The target is a TerB family tellurite resistance protein from Portibacter, or possibly one domain of it.

Target sequence: MNWNQEEFIAYLLIYASYADGEFSLEERQMILNKVNNDSFHKIMAEYAMDDDDAVKMEKIKAYEGIYYPTSVQKQELMHFVKQLFYSDNVFSDDEQDLWERLREII

Starting minibinder: GSVDVSKYSPEEKKEILEVLESFKGALKELIRSGVISADAVRELAREFHSKPENLEELLEYVAEQEGPVYMAVPRVKAIERKLRQ

Computed backbone of the complex, before any changes:
Amino acid sequence: MNWNQEEFIAYLLIYASYADGEFSLEERQMILNKVNNDSFHKIMAEYAMDDDDAVKMEKIKAYEGIYYPTSVQKQELMHFVKQLFYSDNVFSDDEQDLWERLREII
Amino acid sequence: GSVDVSKYSPEEKKEILEVLESFKGALKELIRSGVISADAVRELAREFHSKPENLEELLEYVAEQEGPVYMAVPRVKAIERKLRQ
Repeated sequence: MNWNQEEFIAYLLIYASYADGEFSLEERQMILNKVNNDSFHKIMAEYAMDDDDAVKMEKIKAYEGIYYPTSVQKQELMHFVKQLFYSDNVFSDDEQDLWERLREII
Repeated sequence: GSVDVSKYSPEEKKEILEVLESFKGALKELIRSGVISADAVRELAREFHSKPENLEELLEYVAEQEGPVYMAVPRVKAIERKLRQ
């Protein structure tokens, strides 16, 4: 596959949204503020086809390295994830676990 | 949002997992064919209700949600994870 930067952001944020196995309306709205509707639907369909968490993490790591190679850019990505996790003013245990995993690879 | 799977015996869980794999595969074929409609998920769930009967509640849980077909797949995966615990 060949993602542009917006499609990569969509994938990362969709992956993060499913940290507890559910995708809230608030999280969906936050993502749609950053990516257009066509990119969101295209990438949601791709996410649904990816079964292996290791594959998902490899994709994230590869495209993060392409579009966000510097420390400042990586902090920008982690800021987006943090905003998403706080969209409902709750930072769950599953979200904290995923946050730490993402910090290790990004 | 979680589903309680503790009521199923180990034998029932194995049978359920086999059917869920088939159901998930059928959902993915809908996605590959460009089918988006939530009605397609409900129609597919009805086709899978014939056996085993203990699956009905889980398929109804998956099918009750609004939204495109690709949102049903992660719900099936979440149920599979709980059954494998």

All structures and binding effects described here come from computation, and none has been measured.

## Candidate 1: P74→H

With P74→H, in binder helix 4, predicted affinity is about the same as for the starting design, our first reference. The proline packs against target Y18. Histidine keeps that contact, reaches Y47 and A48, and hydrogen bonds to the backbone of M44. Meanwhile binder K77 stops packing against target D51 and is no longer near the like charge of target K56. These changes may offset one another, and the substitution is not kept.

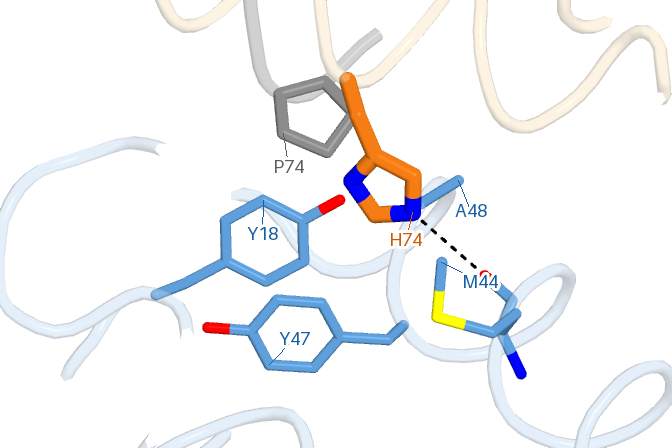
P74→H with target Y18, M44, Y47 and A48, showing the old side chain in gray, the new one in orange and target residues in blue. Each close-up shows one of several predicted models, with close polar atoms joined by dashes; a bond that most other predictions lack is treated as absent in the text.

## Candidate 2: Y70→W

Y70→W is predicted to weaken binding greatly. The tyrosine, near the start of helix 4, lies against target H41, M44 and A45 and hydrogen bonds to H41. With tryptophan, the binder cannot be placed reliably on the target. The larger ring may fit poorly against this target helix, and it lacks tyrosine's hydroxyl.

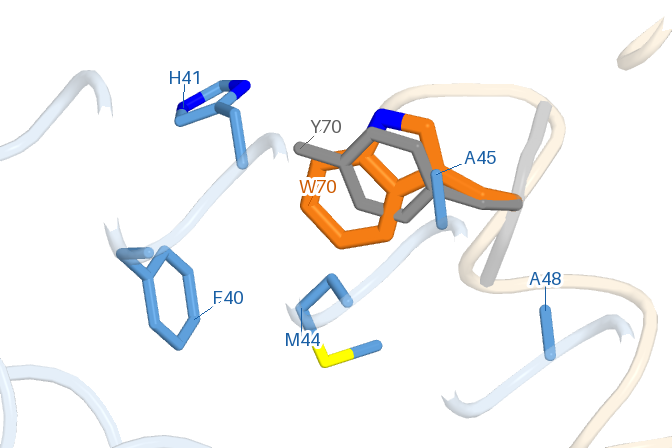
Y70→W with target F40, H41, M44, A45 and A48.

## Candidate 3: R81→Y

The R81→Y candidate ranks lower than the reference. R81 sits late in helix 4 and only grazes G21 in a target loop, yet the tyrosine version has no dependable binding arrangement. So faint a contact does not explain the drop, though losing a positive charge could matter against this acidic target.

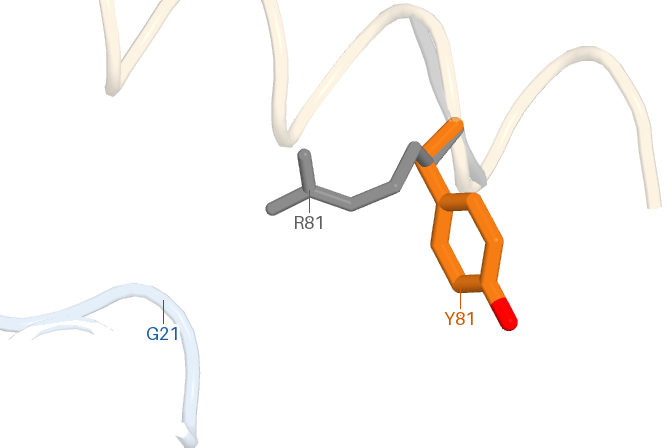
R81→Y near target G21, with the variant laid onto the reference's pose.

## Candidate 4: K28→Y

Predicted affinity is much lower with K28→Y. From helix 1, the lysine does two jobs: it packs against target M49 and forms a salt bridge with D51. Tyrosine could offer a surface to methionine but has no positive charge for the aspartate, which may be why the modelled complex becomes uncertain.

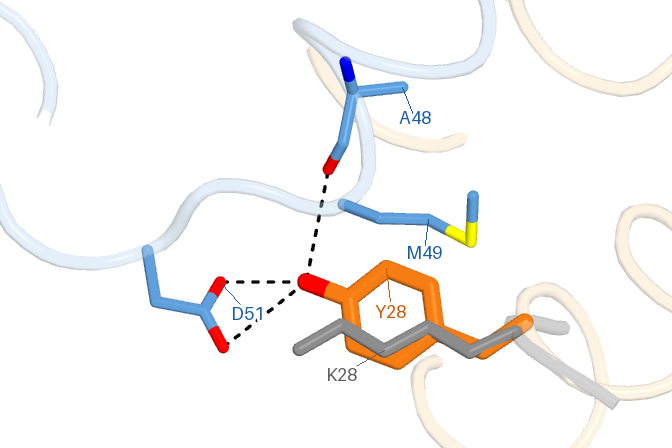
K28→Y with target A48, M49 and D51.

## Candidate 5: Y70→F

Y70→F is predicted to bind more weakly than the reference. Phenylalanine retains the ring that rests on target H41, M44 and A45 but cannot make the hydrogen bond to H41, and no clear docking emerges. Since only the hydroxyl is removed, it seems to help the tyrosine sit properly in the starting design.

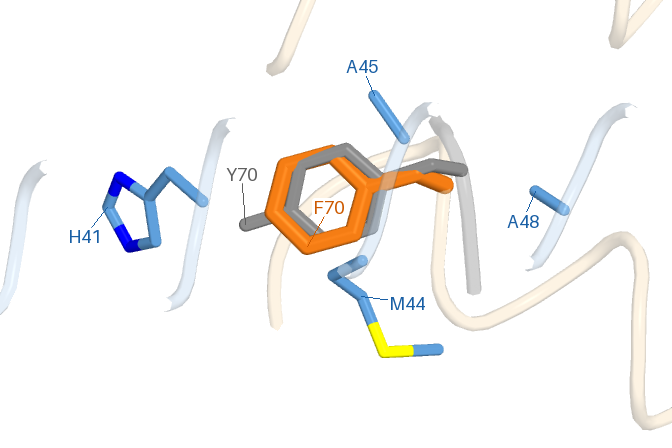
Y70→F with target H41, M44, A45 and A48.

## Candidate 6: K28→E

The modelled interaction gets much weaker with K28→E. The charge that paired with target D51 is reversed, and the shorter side chain offers M49 less to pack against. Repulsion is a plausible reason the binder finds no settled position, since the target has four consecutive aspartates, D50 to D53. Together with the tyrosine result, this suggests that position 28 needs its positive charge.

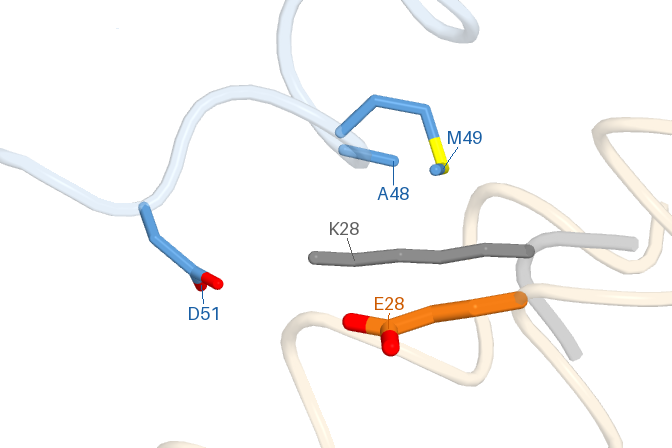
K28→E with target A48, M49 and D51.

## Candidate 7: I31→F

I31→F ranks far below the reference. The isoleucine, one turn along helix 1 from K28, also packs against target M49. Phenylalanine is hydrophobic too, but it leaves the binding geometry unresolved. The likely difficulty is shape, with a broad, rigid ring in a space suited to a compact, branched side chain.

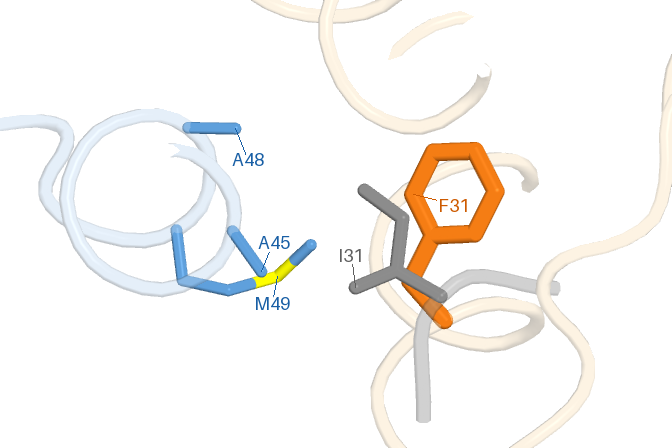
I31→F with target A45, A48 and M49.

## Candidate 8: R32→E

For R32→E, predicted affinity is lower. R32 is the third helix 1 residue on target M49, and glutamate keeps that packing, so no lost contact accounts for the result. Longer-range electrostatics may be responsible, because the substitution turns a positive charge negative near the target's run of aspartates.

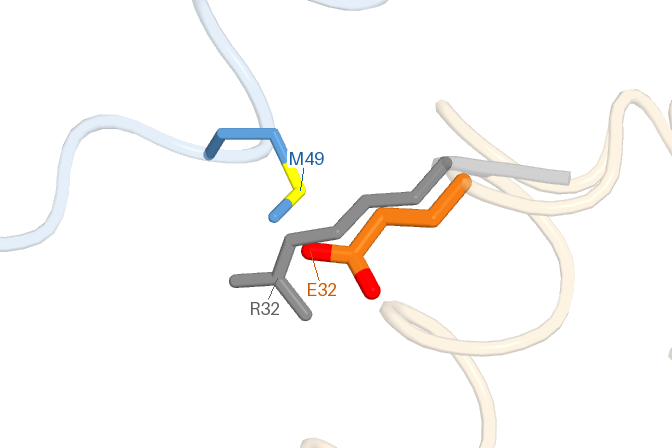
R32→E with target M49.

## Candidate 9: Y70→P

Y70→P is predicted to bind far more weakly than the reference. Proline removes the ring that covers target H41, M44 and A45 along with the hydrogen bond to H41, and it restricts the backbone. The complex is too uncertain to show new contacts. In the starting design, apparently, nothing makes up for what the tyrosine supplied.

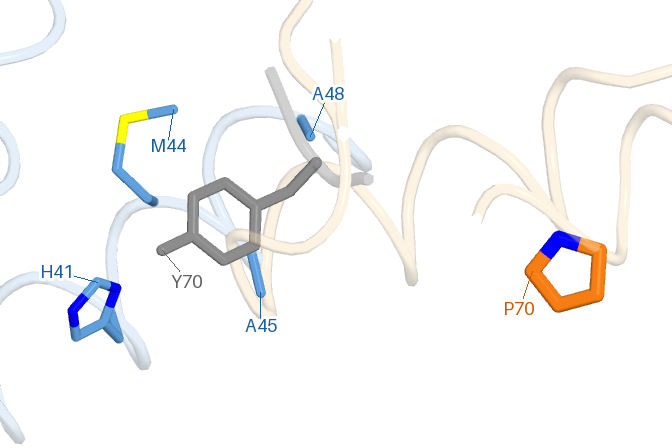
Y70→P with target H41, M44, A45 and A48, the variant laid onto the reference's pose.

## Candidate 10: R32→H

The candidate carrying R32→H ranks lower. Arginine's long side chain packs against target M49, whereas the histidine version cannot be docked with any certainty. Histidine is shorter and mostly uncharged at neutral pH. Both replacements at 32 give up length and positive charge, so either property could be what suits arginine here.

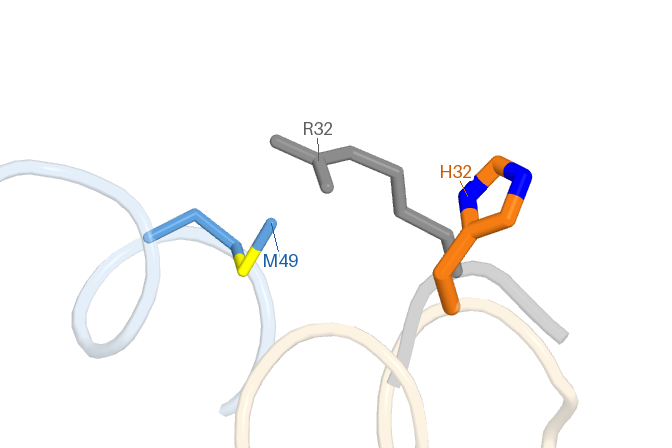
R32→H with target M49.

## Candidate 11: Y70→N

With Y70→N, the modelled interaction gets far weaker. Asparagine can form hydrogen bonds, but it is probably too short to reach target H41 as tyrosine does, and it offers little nonpolar surface to M44 and A45. No trustworthy complex results, so a polar group alone does not seem to stand in for the tyrosine.

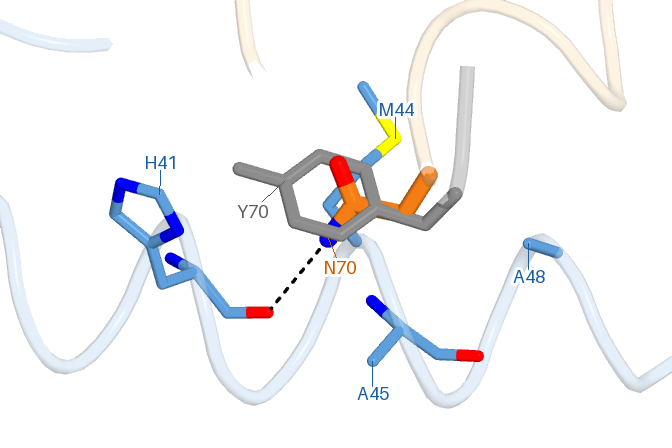
Y70→N with target H41, M44, A45 and A48.

## Candidate 12: P74→E

P74→E is predicted to strengthen binding. Glutamate keeps the proline's packing against target Y18 and adds Y47, while binder K24 gains a salt bridge with target D51. Replacing a proline within helix 4 may also let the helix form more regularly. Histidine removed the proline and reached both tyrosines without a gain, however, so something particular to glutamate, perhaps its flexibility or charge, probably contributes. This candidate becomes the reference.

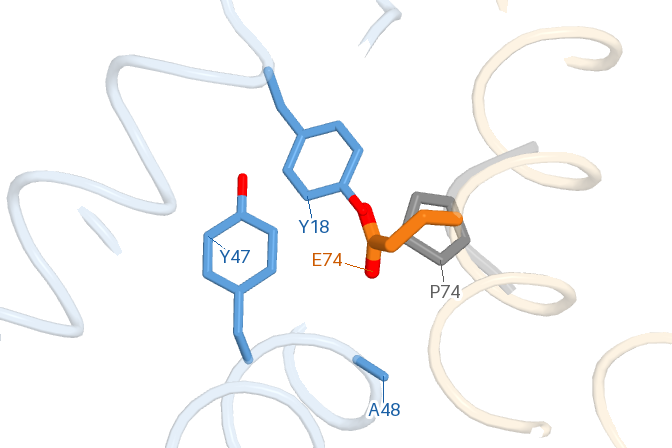
P74→E with target Y18, Y47 and A48.

## Candidate 13: K77→L

Against the new reference, K77→L has much lower predicted affinity. This helix 4 lysine hydrogen bonds to the backbone of target A48 and D50, and both packs against and forms a salt bridge with D51. Leucine can make none of those polar interactions, and the binder's placement becomes doubtful. Their value appears to outweigh any repulsion between the lysine and nearby target K56.

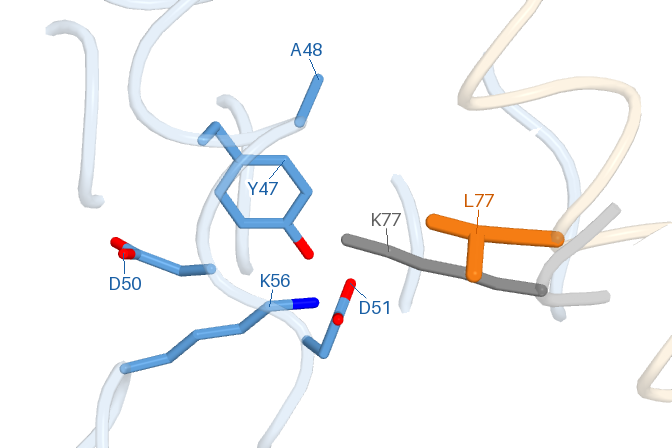
K77→L with target Y47, A48, D50, D51 and K56.

## Candidate 14: K28→Y

K28→Y, now made alongside E74, ranks far lower than the reference. The lysine that packs on target M49 and pairs with D51 is removed, and again no reliable complex forms in the model. Although the reference has a further salt bridge to D51 from binder K24, that does not seem to make K28 dispensable.

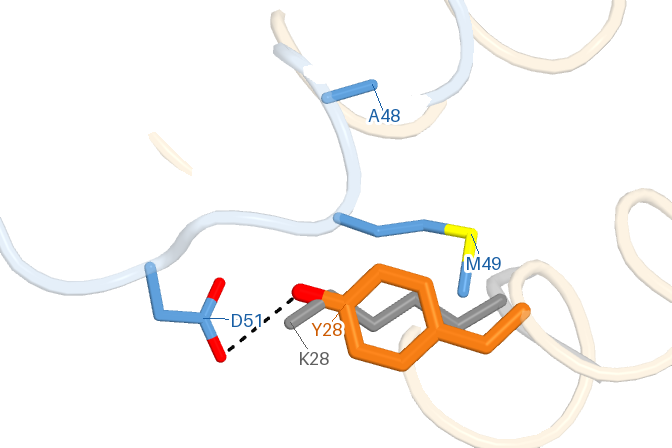
K28→Y with target A48, M49 and D51.

## Candidate 15: Y70→P

Made alongside E74, Y70→P is predicted to bind more tightly. Proline keeps the packing against target M44 and A45 but gives up all contact with H41, and the salt bridge from binder K24 to target D51 disappears. In exchange, binder M71 picks up packing against target F40 and against F23, which it also touched in the starting design. The smaller residue may let helix 4 settle closer to these aromatics, and proline is often comfortable in a helix's first turn.

The same substitution ranked far lower in candidate 9, where position 74 was still proline, so its effect depends on that neighbour. Two prolines four residues apart may distort the helix, whereas one near its start is accommodated. The design with P70 and E74 becomes the reference.

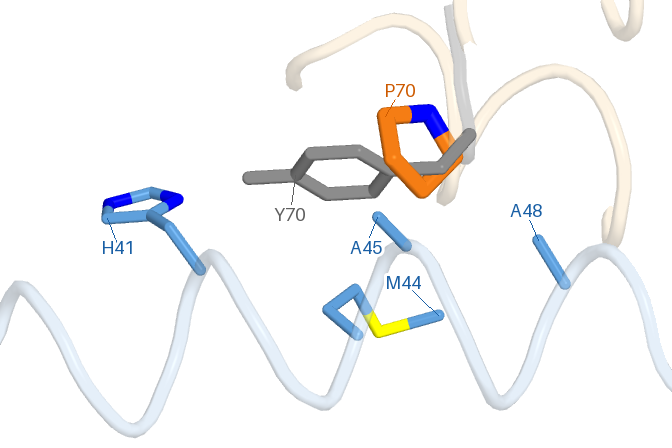
Y70→P with target H41, M44, A45 and A48.

## Candidate 16: P68→N

P68→N leaves predicted affinity essentially unchanged. Position 68 lies in the loop before helix 4, and proline and asparagine alike only brush target H41. Neither seems to contribute much at this edge of the interface, and the reference keeps P68.

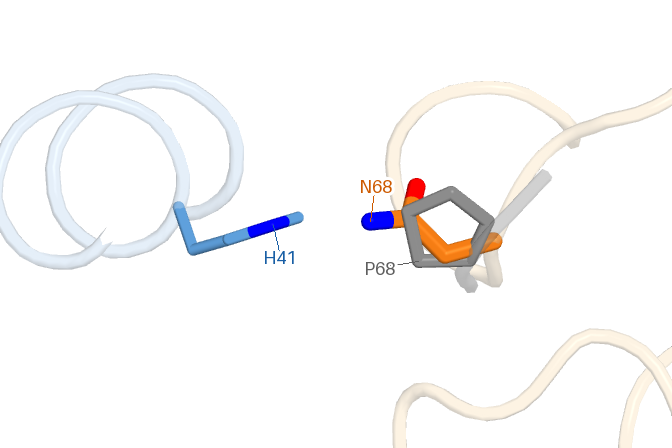
P68→N with target H41.

## Candidate 17: E66→G

The modelled interaction gets much weaker with E66→G. This loop glutamate has no consistent contact with the target, so interface contacts cannot explain why the docking becomes unreliable. One possibility is that a glycine next to binder G67 makes the loop too flexible to hold helix 4 in position.

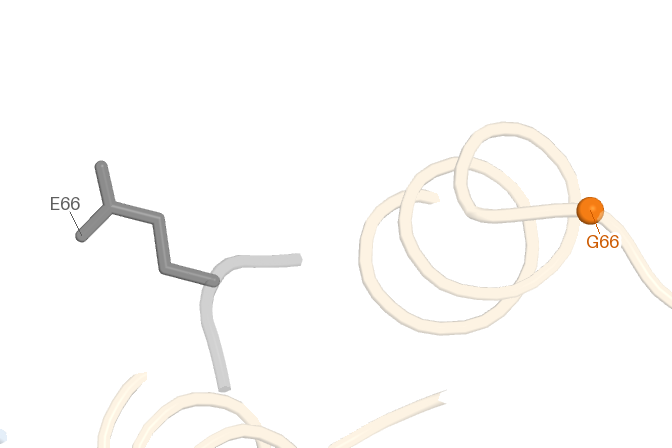
E66→G with the variant laid onto the reference's pose and no target residue close enough to be drawn.

## Candidate 18: M71→F

M71→F ranks about level with the reference. From helix 4, methionine packs against target F23, R28, F40 and M44, and phenylalanine touches the same residues. This largely hydrophobic patch seems to accept either a flexible chain or an aromatic ring. With no predicted advantage to the change, M71 stays.

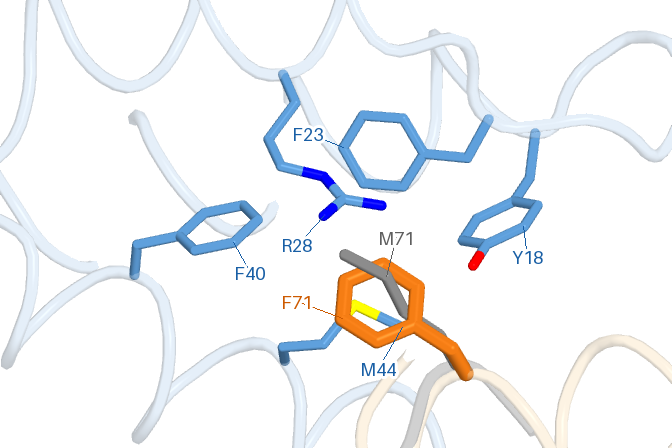
M71→F with target Y18, F23, R28, F40 and M44.

## Candidate 19: V73→M

V73→M is predicted to weaken binding sharply. Valine and methionine both pack against target A48 from helix 4, so the contacts give no clear explanation. The short valine may allow a close fit over the alanine that the longer methionine disturbs. The substitution is not carried forward.

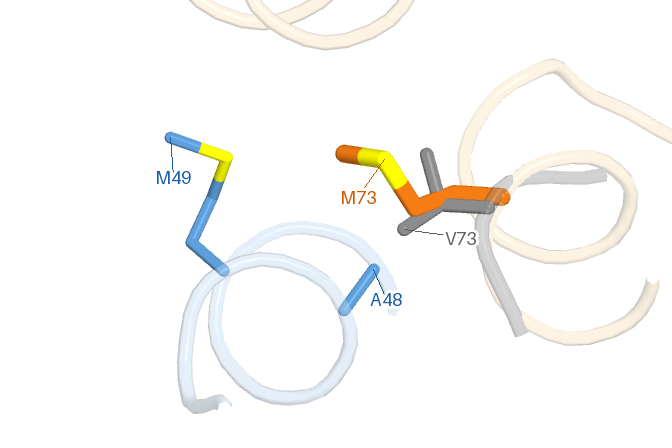
V73→M with target A48 and M49.

## The resulting design and what the target favors

The best design overall is candidate 15, which carries P74→E and Y70→P. It ranks far higher than the starting design, and its interface is predicted with confidence.

Final sequence: GSVDVSKYSPEEKKEILEVLESFKGALKELIRSGVISADAVRELAREFHSKPENLEELLEYVAEQEGPVPMAVERVKAIERKLRQ

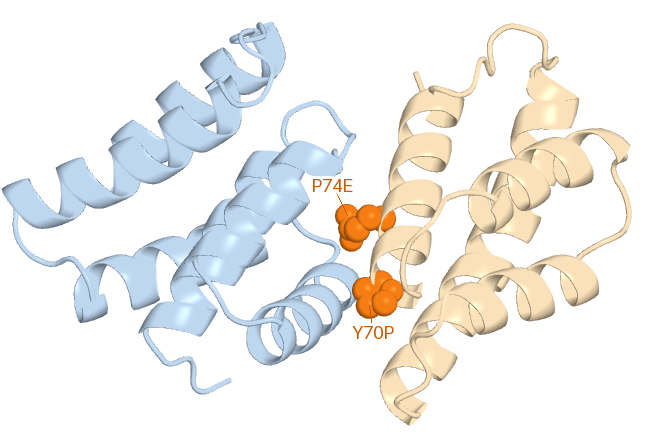
The whole final complex, with the target in pale blue, the binder in pale orange and the side chains that differ from the start as orange spheres.

The predictions favor positive side chains facing the acidic loop around target D51. Binder K28 and K77 both form salt bridges with that aspartate, and K77 also hydrogen bonds to the target backbone. Every replacement tried for either lysine ranks far lower. Arginine is preferred at 32, where it joins K28 and I31 around target M49, and R81 ranks above tyrosine despite its marginal contact.

For packing, the predictions favor compact hydrophobic residues at 31 and 73, isoleucine against target M49 and valine against A48. Position 71 has more room, taking methionine or phenylalanine against target F23, R28, F40 and M44. Glutamate is the preferred residue tried at 74, against target Y18 and Y47. With E74 present, proline at 70 suits target M44 and A45, and the hydrogen bond to H41 can be given up. With P74 present, tyrosine ranks above every alternative tried at 70.

The changes to avoid, according to these predictions, are removing or reversing the positive charges near the acidic loop, adding bulk at 31 or 73, placing glycine at 66, and having prolines at both 70 and 74.